User: How does an antibody grip a surface where greasy tryptophans sit among acidic side chains and a lysine, whose charges are costly to take out of water? That is the problem at this largely helical site on regulatory protein GemA from Pseudomonadota.

Target: MTDRRRAMIGKLHVARQQIGMAEEDYRAMLARVGEGKTSSTTLTLPQLDRALAEMKRLGFVPKPPQKAGKRPTPTDERERYMAKVEALLADAGRPWEYADATAKRMYQIDKVAWLDLAQLRSLMVALEIEARRHGRGTEPWEK

Starting antibody Fv: VH: QVQLVQSGAEVKKPGASVKVSCKAFGYTFTRFAIHWVRQAPGQGLEWVGWINPYSGKTNYAQKFQGRVTMTRDTSISTAYMELSRLRSDDTAVYYCARENHLNLRLDIWGQGTMVTVSS VL: DIQMTQSPSSVSASVGDRVTIACRASESVRNFVNWYQQRPGKAPQLLIYAASKLQSGVPSRFSGSGSGTDFTLTINSLQPEDFATYYCQQHFSRISTFGGGTKLEIK

Structure prediction before any mutation:
Amino acid sequence: MTDRRRAMIGKLHVARQQIGMAEEDYRAMLARVGEGKTSSTTLTLPQLDRALAEMKRLGFVPKPPQKAGKRPTPTDERERYMAKVEALLADAGRPWEYADATAKRMYQIDKVAWLDLAQLRSLMVALEIEARRHGRGTEPWEK
Amino acid sequence: QVQLVQSGAEVKKPGASVKVSCKAFGYTFTRFAIHWVRQAPGQGLEWVGWINPYSGKTNYAQKFQGRVTMTRDTSISTAYMELSRLRSDDTAVYYCARENHLNLRLDIWGQGTMVTVSS
Amino acid sequence: DIQMTQSPSSVSASVGDRVTIACRASESVRNFVNWYQQRPGKAPQLLIYAASKLQSGVPSRFSGSGSGTDFTLTINSLQPEDFATYYCQQHFSRISTFGGGTKLEIK
């Protein structure tokens, strides 16, 4: 599936949700613009374009491209890694100071916040490996 | 909800000490550093130092080294700043602020405590 | 210690104006600069962190830019509530420092 096709299909899902379109009506619309096809994944690019135009006519107001289903930005990745580090520390009963000490050992950098994206990812992975070695997980009996 | 509440205003004589408290509400006190920042009347913000409430570890600005002591009591989610050998130029509003460790921003500030040093 | 130099120390402007405030670090602080607003008699409030990121609840007319040693805070279309003092802060070293402040006054 091309990136353009994926984006257009994603917009159709957003449009359906925005205008509250019933499944019957949505499939009927797809069948009308798609020569009997009832799944958006079977439509050609011209047919997808016609479907989006129909959704706009029915009241869909497109917003600037949303990040649903798109690749995370470096800022988004950084926030996810920081959240995972927090979760790993909480699960281990450790303060944030433990992660700062780990950054000092690995990189001679005093604060996790000062790590670049690659260093932060590596620190997160190191904490994950440590958690698995000590049996910290979802199972209450793994200790 | 999330807030820092400081002790009331104080009037002190030169040579005395003052201890300002900062009580945290609505978050896990030990997970975020507490900074102390002061402001003399008509002047700018001056960083005094910070404390890690979990370990009690501190860092002070060189200007205050030897005169400031930052402590905390984790059982009541309270940080303290004590400044000794007070001088008239220590007259200021003293703020506590929470550091968000994710981006090192001071996102929650106390209301400030006015400390007046006069003979 | 890393020194933060703010300019101007004060500025007079009218409602609707665009104002730019500068902050220069004595050595690179990367993007570890925060901006605060302080209204008379109030505690400072965070506006911008990481040089350019808007704190939750802050109006979009505020923006920040810069990296390394040179940073700016921009206020587009000033509102009456924007007349206050603004401070930059670096947090790249264990010893944090603030700029001297910029007082924004109504013309």

Advisor: It has to balance covering nonpolar surface against accommodating those charges. All structures and binding outcomes here are computed predictions, not assay measurements. Numbering is sequential along each chain; HC and LC mark the antibody's heavy and light chains, and unprefixed residues are GemA's. Each mutant is compared with the parent sequence, the best design so far.

User: What do HC L104T and LC F32L do?

Advisor: They are predicted to weaken binding. Both original side chains rest against A113 and W114, and the mutant has no reliable placement. Smaller replacements may cover this patch less well.

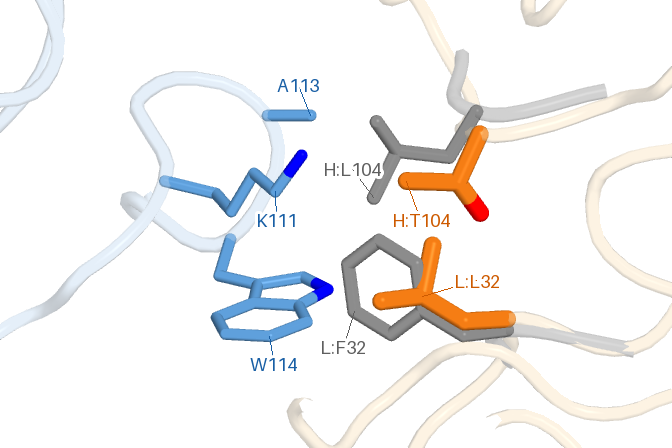
HC L104T and LC F32L, overlaid on the parent's pose near K111, A113 and W114, with old side chains gray, new ones orange and target residues blue. Each close-up shows one of several predicted models, with close polar atoms joined by dashes; the description keeps to bonds found in a majority of the models.

User: What about HC R31F with LC R30E?

Advisor: Predicted affinity is lower. HC R31 only grazes E86 and A90, while LC R30 hydrogen-bonds to the W114 backbone. The mutant's pose is uncertain, leaving the cause unclear.

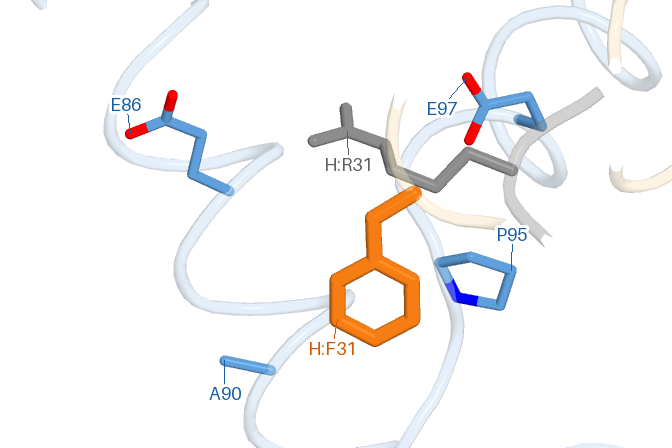
HC R31F beside E86, A90, P95 and E97.

User: And HC R31S with LC F92S?

Advisor: This pair is favored by the calculation and gives the new parent sequence. In a shifted pose, HC S31 brushes P95 and W96, and LC S92 gives up most of the phenylalanine's contact with W114. HC W50 now meets K111 and LC R94 meets W114, though HC H101 loses its hydrogen bond to E86. Smaller side chains may let the antibody settle differently.

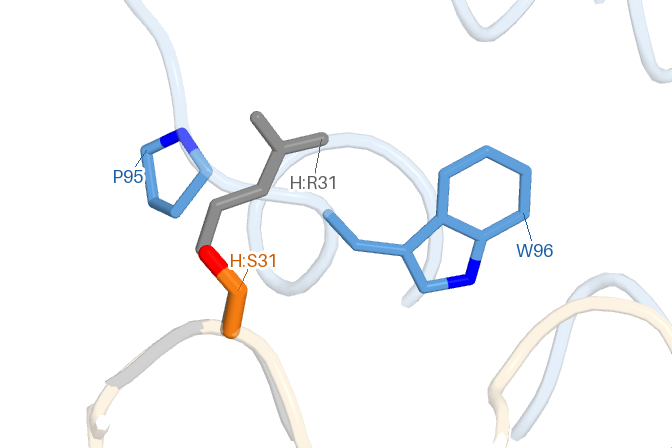
HC R31S near P95 and W96, with the old binder overlaid on the new pose.

User: How do LC K53R, LC S92D and LC I95Y fare?

Advisor: Predicted affinity decreases sharply, and no dependable pose emerges. In the parent, LC K53 forms a salt bridge with E79, LC S92 skims W114 and LC I95 has no steady contact. Any of the three mutations could be responsible.

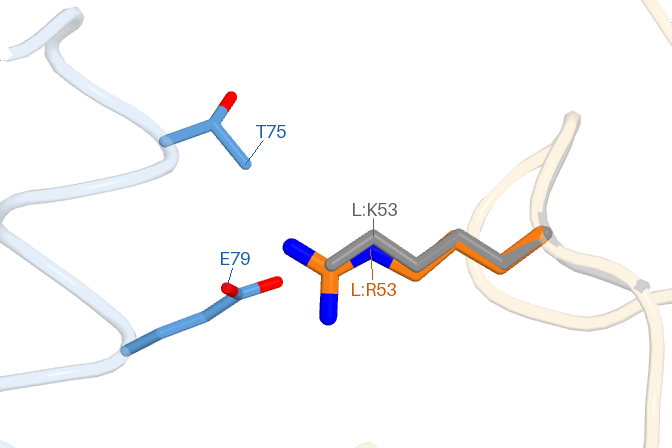
LC K53R near T75 and E79, overlaid on the parent's pose.

User: What happens with HC A33E, HC N52A and LC H91M?

Advisor: Predicted affinity increases, and all three are carried forward. HC E33 turns a glancing contact with K111 into a salt bridge, despite lying near negatively charged D100. HC A52 trades a hydrogen bond to E97 for packing, while HC Y54 and HC S55 gain hydrogen bonds to that glutamate. LC M91 keeps the backbone hydrogen bond to W114 without the histidine's packing, and HC W50 leaves K111. No single mutation can take the credit.

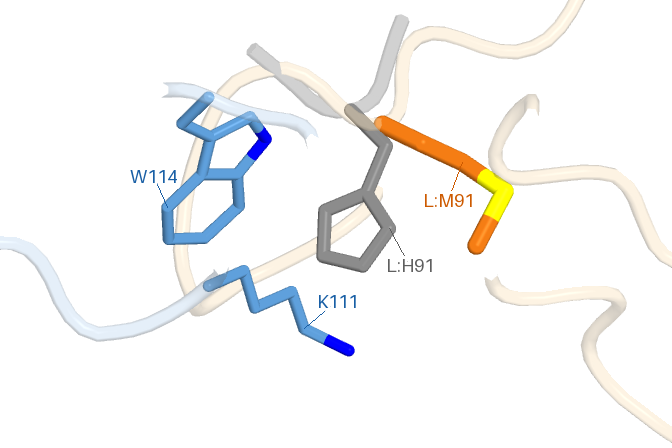
LC H91M with K111 and W114.

User: What about HC L102R plus LC S92F?

Advisor: The mutant is a poorer predicted binder. The arginine keeps leucine's contacts with M82 and E86, adding packing on A83 and a salt bridge to E86. The pose moves, and the restored LC F92 hardly reaches W114. Partly burying a charge may cost more than the bridge returns.

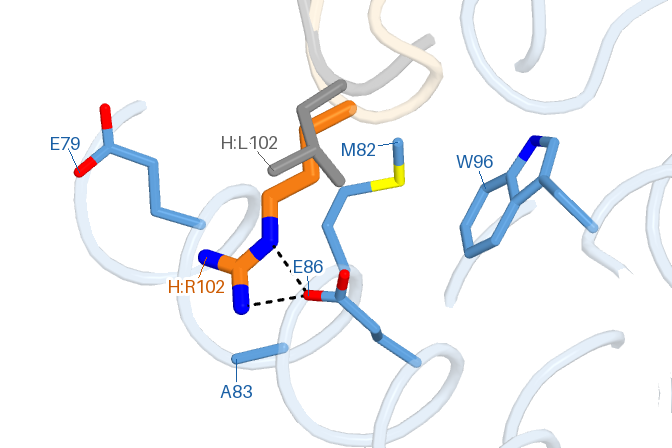
HC L102R among E79, M82, A83, E86 and W96.

User: And HC L104R alone?

Advisor: It is strongly disfavored by the calculation. This CDR-H3 leucine nestles against K111, A113 and W114, and with arginine the antibody cannot be placed confidently. A long, positive side chain probably suits neither the nonpolar patch nor the neighboring lysine.

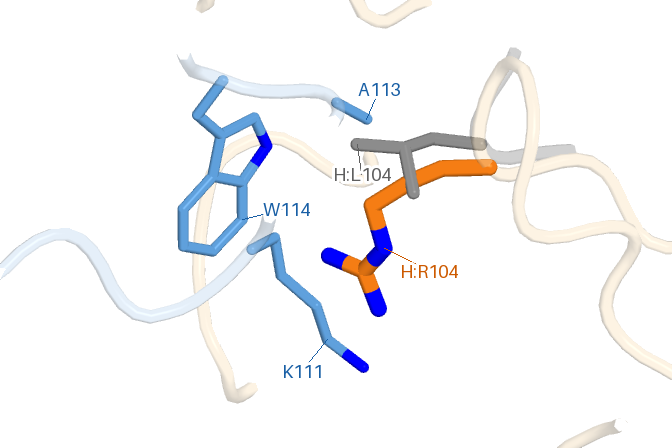
HC L104R beside K111, A113 and W114.

User: What do HC E33A, HC H101S and LC N31Y give?

Advisor: Predicted affinity is essentially unchanged, so the parent sequence stays. HC A33 loses both the K111 salt bridge and the like-charge approach to D100. HC S101 still touches W96 but lacks the E86 hydrogen bond that histidine makes in this parent. As the pose shifts, LC Y31 hydrogen-bonds to R78 and HC W50 returns to K111, so gains may offset losses.

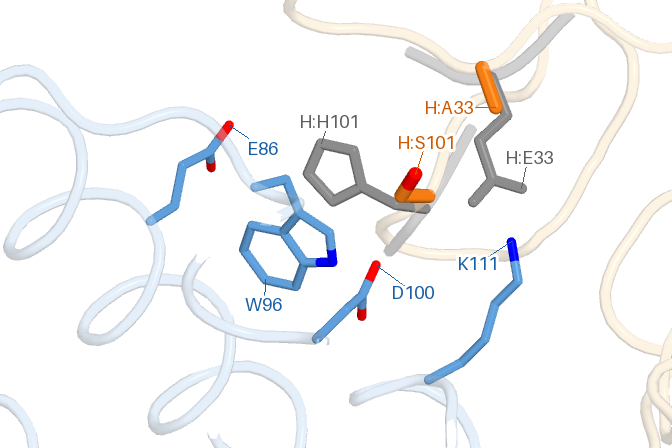
HC H101S and HC E33A with E86, W96, D100 and K111.

User: How about HC A52K, HC E99Y and LC F32Y?

Advisor: Together they are predicted to weaken binding greatly. In the parent, HC A52 lies against E97, HC E99 pairs with K111, and LC F32 covers A113 and W114. All three replacements are larger, so crowding is plausible, but there is no trustworthy pose to confirm it.

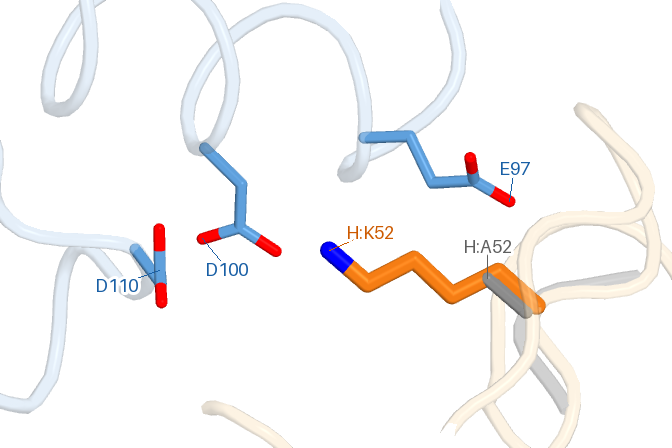
HC A52K near E97, D100 and D110, overlaid on the parent's pose.

User: And HC Y54G, HC E99N and HC L104Y?

Advisor: Predicted affinity is far lower, with the pose unresolved. Glycine removes the ring lying on P95 and E97, asparagine removes a charge partner for K111, and tyrosine brings extra bulk where leucine meets K111, A113 and W114. Their effects cannot be separated.

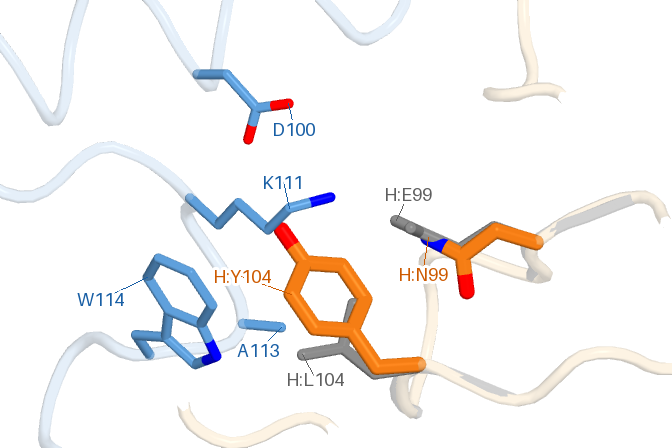
HC L104Y and HC E99N near D100, K111, A113 and W114, overlaid on the parent's pose.

User: What does HC Y54R do by itself?

Advisor: Predicted affinity decreases. Arginine still contacts P95 and E97 and forms a salt bridge with E97, but the tyrosine's backbone hydrogen bond disappears. The pose shifts, and E97 also loses its contacts with HC A52 and HC S55. One charge pair seems a poor exchange for that CDR-H2 network.

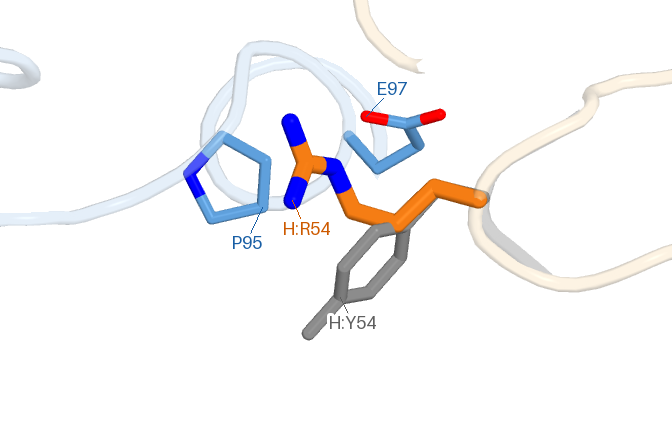
HC Y54R beside P95 and E97, with the old binder overlaid on the new pose.

User: And HC E99L by itself?

Advisor: This mutant is a much better predicted binder and becomes the parent sequence. The glutamate's salt bridge to K111 gives way to a faint leucine contact, and the pose adjusts. With HC E33 already pairing with K111, a second acid may cost more to desolvate than it repays. The contacts alone do not explain so large a gain.

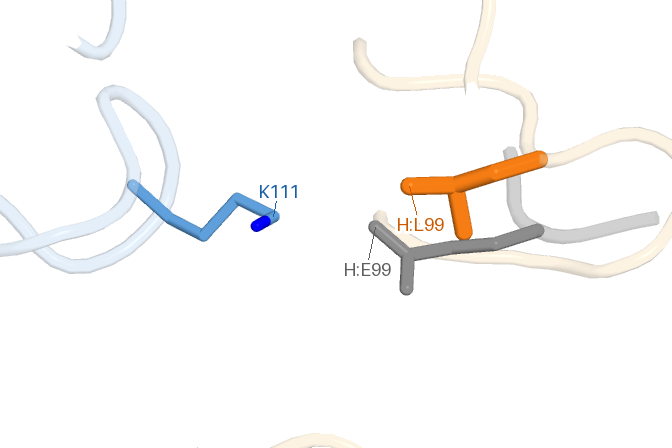
HC E99L next to K111.

User: What about HC F32H, HC Y54N and HC H101R?

Advisor: They are disfavored by the calculation. HC H32 loses the packing on W96, and HC N54 keeps P95 and the backbone hydrogen bond to E97 but lacks the parent tyrosine's contacts with W141. In the altered pose, HC R101 stays on W96 and bridges to E86, while HC E33 no longer lies close to D100. Lost aromatic packing may outweigh those electrostatic gains.

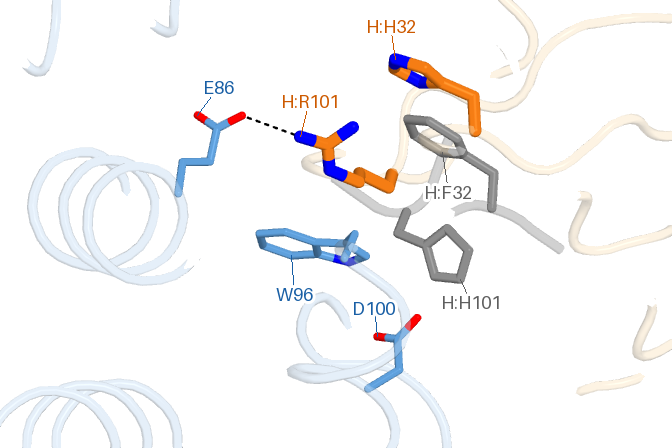
HC H101R and HC F32H with E86, W96 and D100.

User: How does LC R30A fare?

Advisor: Predicted affinity stays about level, and the parent sequence is kept. Alanine loses the hydrogen bond to the W114 backbone and makes no lasting contact, suggesting that this bond contributes little.

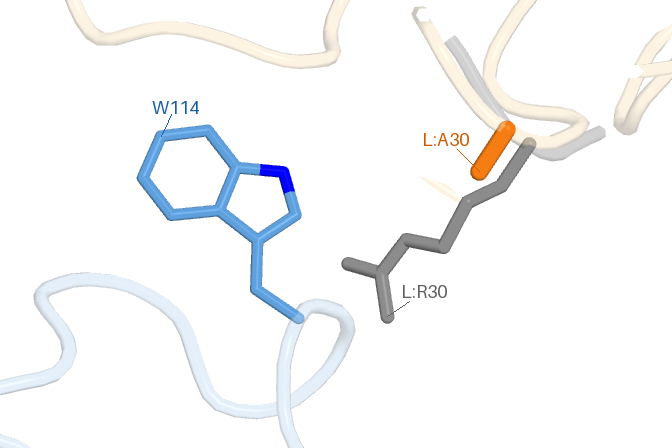
LC R30A near W114.

User: What happens with HC E33Q, HC H101F and LC K53F?

Advisor: The result is a far poorer predicted binder, without a reliable pose. HC E33 and LC K53 lose the charges that pair with K111 and E79 respectively, and phenylalanine replaces the histidine against W96. Losing two salt bridges is a plausible cause, though neither is tested alone.

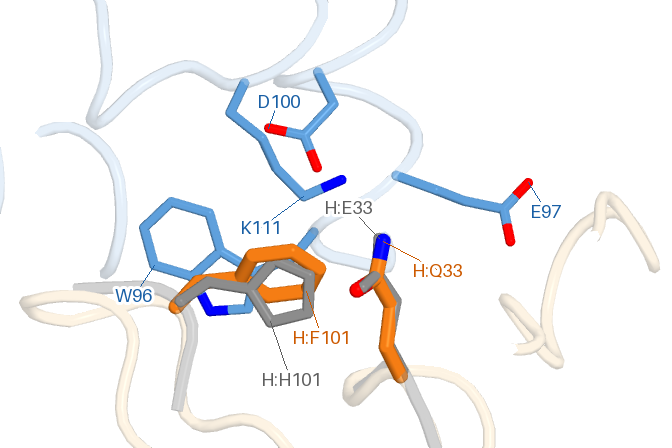
HC H101F and HC E33Q near W96, E97, D100 and K111, overlaid on the parent's pose.

User: And HC F32M, HC H101W and HC L104I?

Advisor: Predicted affinity decreases steeply. HC M32 loses contact with W96, while HC W101 lies against both W96 and E86, which HC L102 no longer packs against. HC I104 keeps the leucine's partners. The bulky tryptophan may displace its neighbor, although the other mutations could contribute.

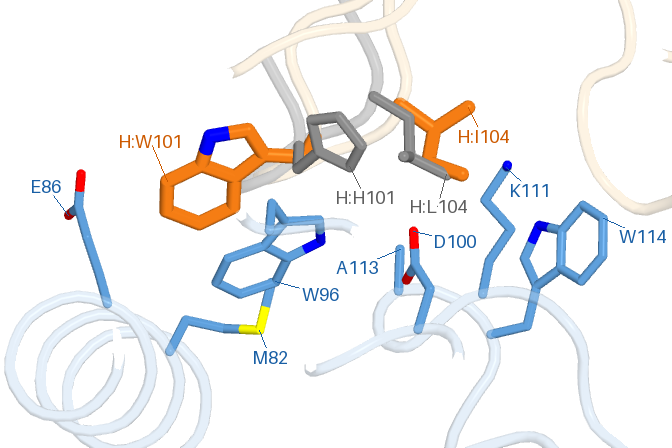
HC H101W and HC L104I among M82, E86, W96, D100, K111, A113 and W114.

User: Which design ranks highest, and what does this target want from a binder?

Advisor: The best carries HC R31S, HC A33E, HC N52A, HC E99L, LC H91M and LC F92S. Its predicted affinity is far higher than the starting design's, and its interface is modelled confidently.

Sequence: VH: QVQLVQSGAEVKKPGASVKVSCKAFGYTFTSFEIHWVRQAPGQGLEWVGWIAPYSGKTNYAQKFQGRVTMTRDTSISTAYMELSRLRSDDTAVYYCARLNHLNLRLDIWGQGTMVTVSS VL: DIQMTQSPSSVSASVGDRVTIACRASESVRNFVNWYQQRPGKAPQLLIYAASKLQSGVPSRFSGSGSGTDFTLTINSLQPEDFATYYCQQMSSRISTFGGGTKLEIK

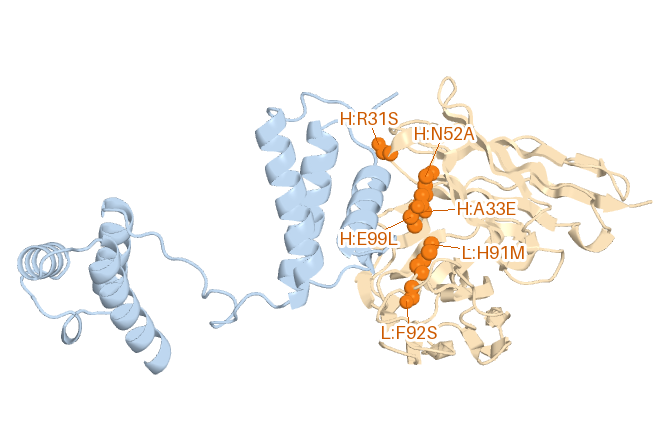
The whole complex, with GemA pale blue, the antibody pale orange and side chains that differ from the start as orange spheres.

The predictions favor close packing around GemA's tryptophans: HC L104 and LC F32 on A113 and W114, and HC F32, HC H101 and HC L102 on W96, with that last leucine also reaching M82 and E86. They favor aromatic HC Y54 across P95, E97 and W141, with small HC A52 and hydrogen-bonding HC S55 around E97. HC S31 and LC M91 add backbone hydrogen bonds to W96 and W114 respectively.

The preferred design pairs HC E33 with K111, LC K53 with E79 and LC R94 with D110, while leucine outranks a second acid at HC 99. The clearest things to avoid are arginine at HC 104 or HC 54; evidence against other substitutions comes from combined mutations. At this site, the predictions favor preserving packing and hydrogen-bond networks over simply adding salt bridges.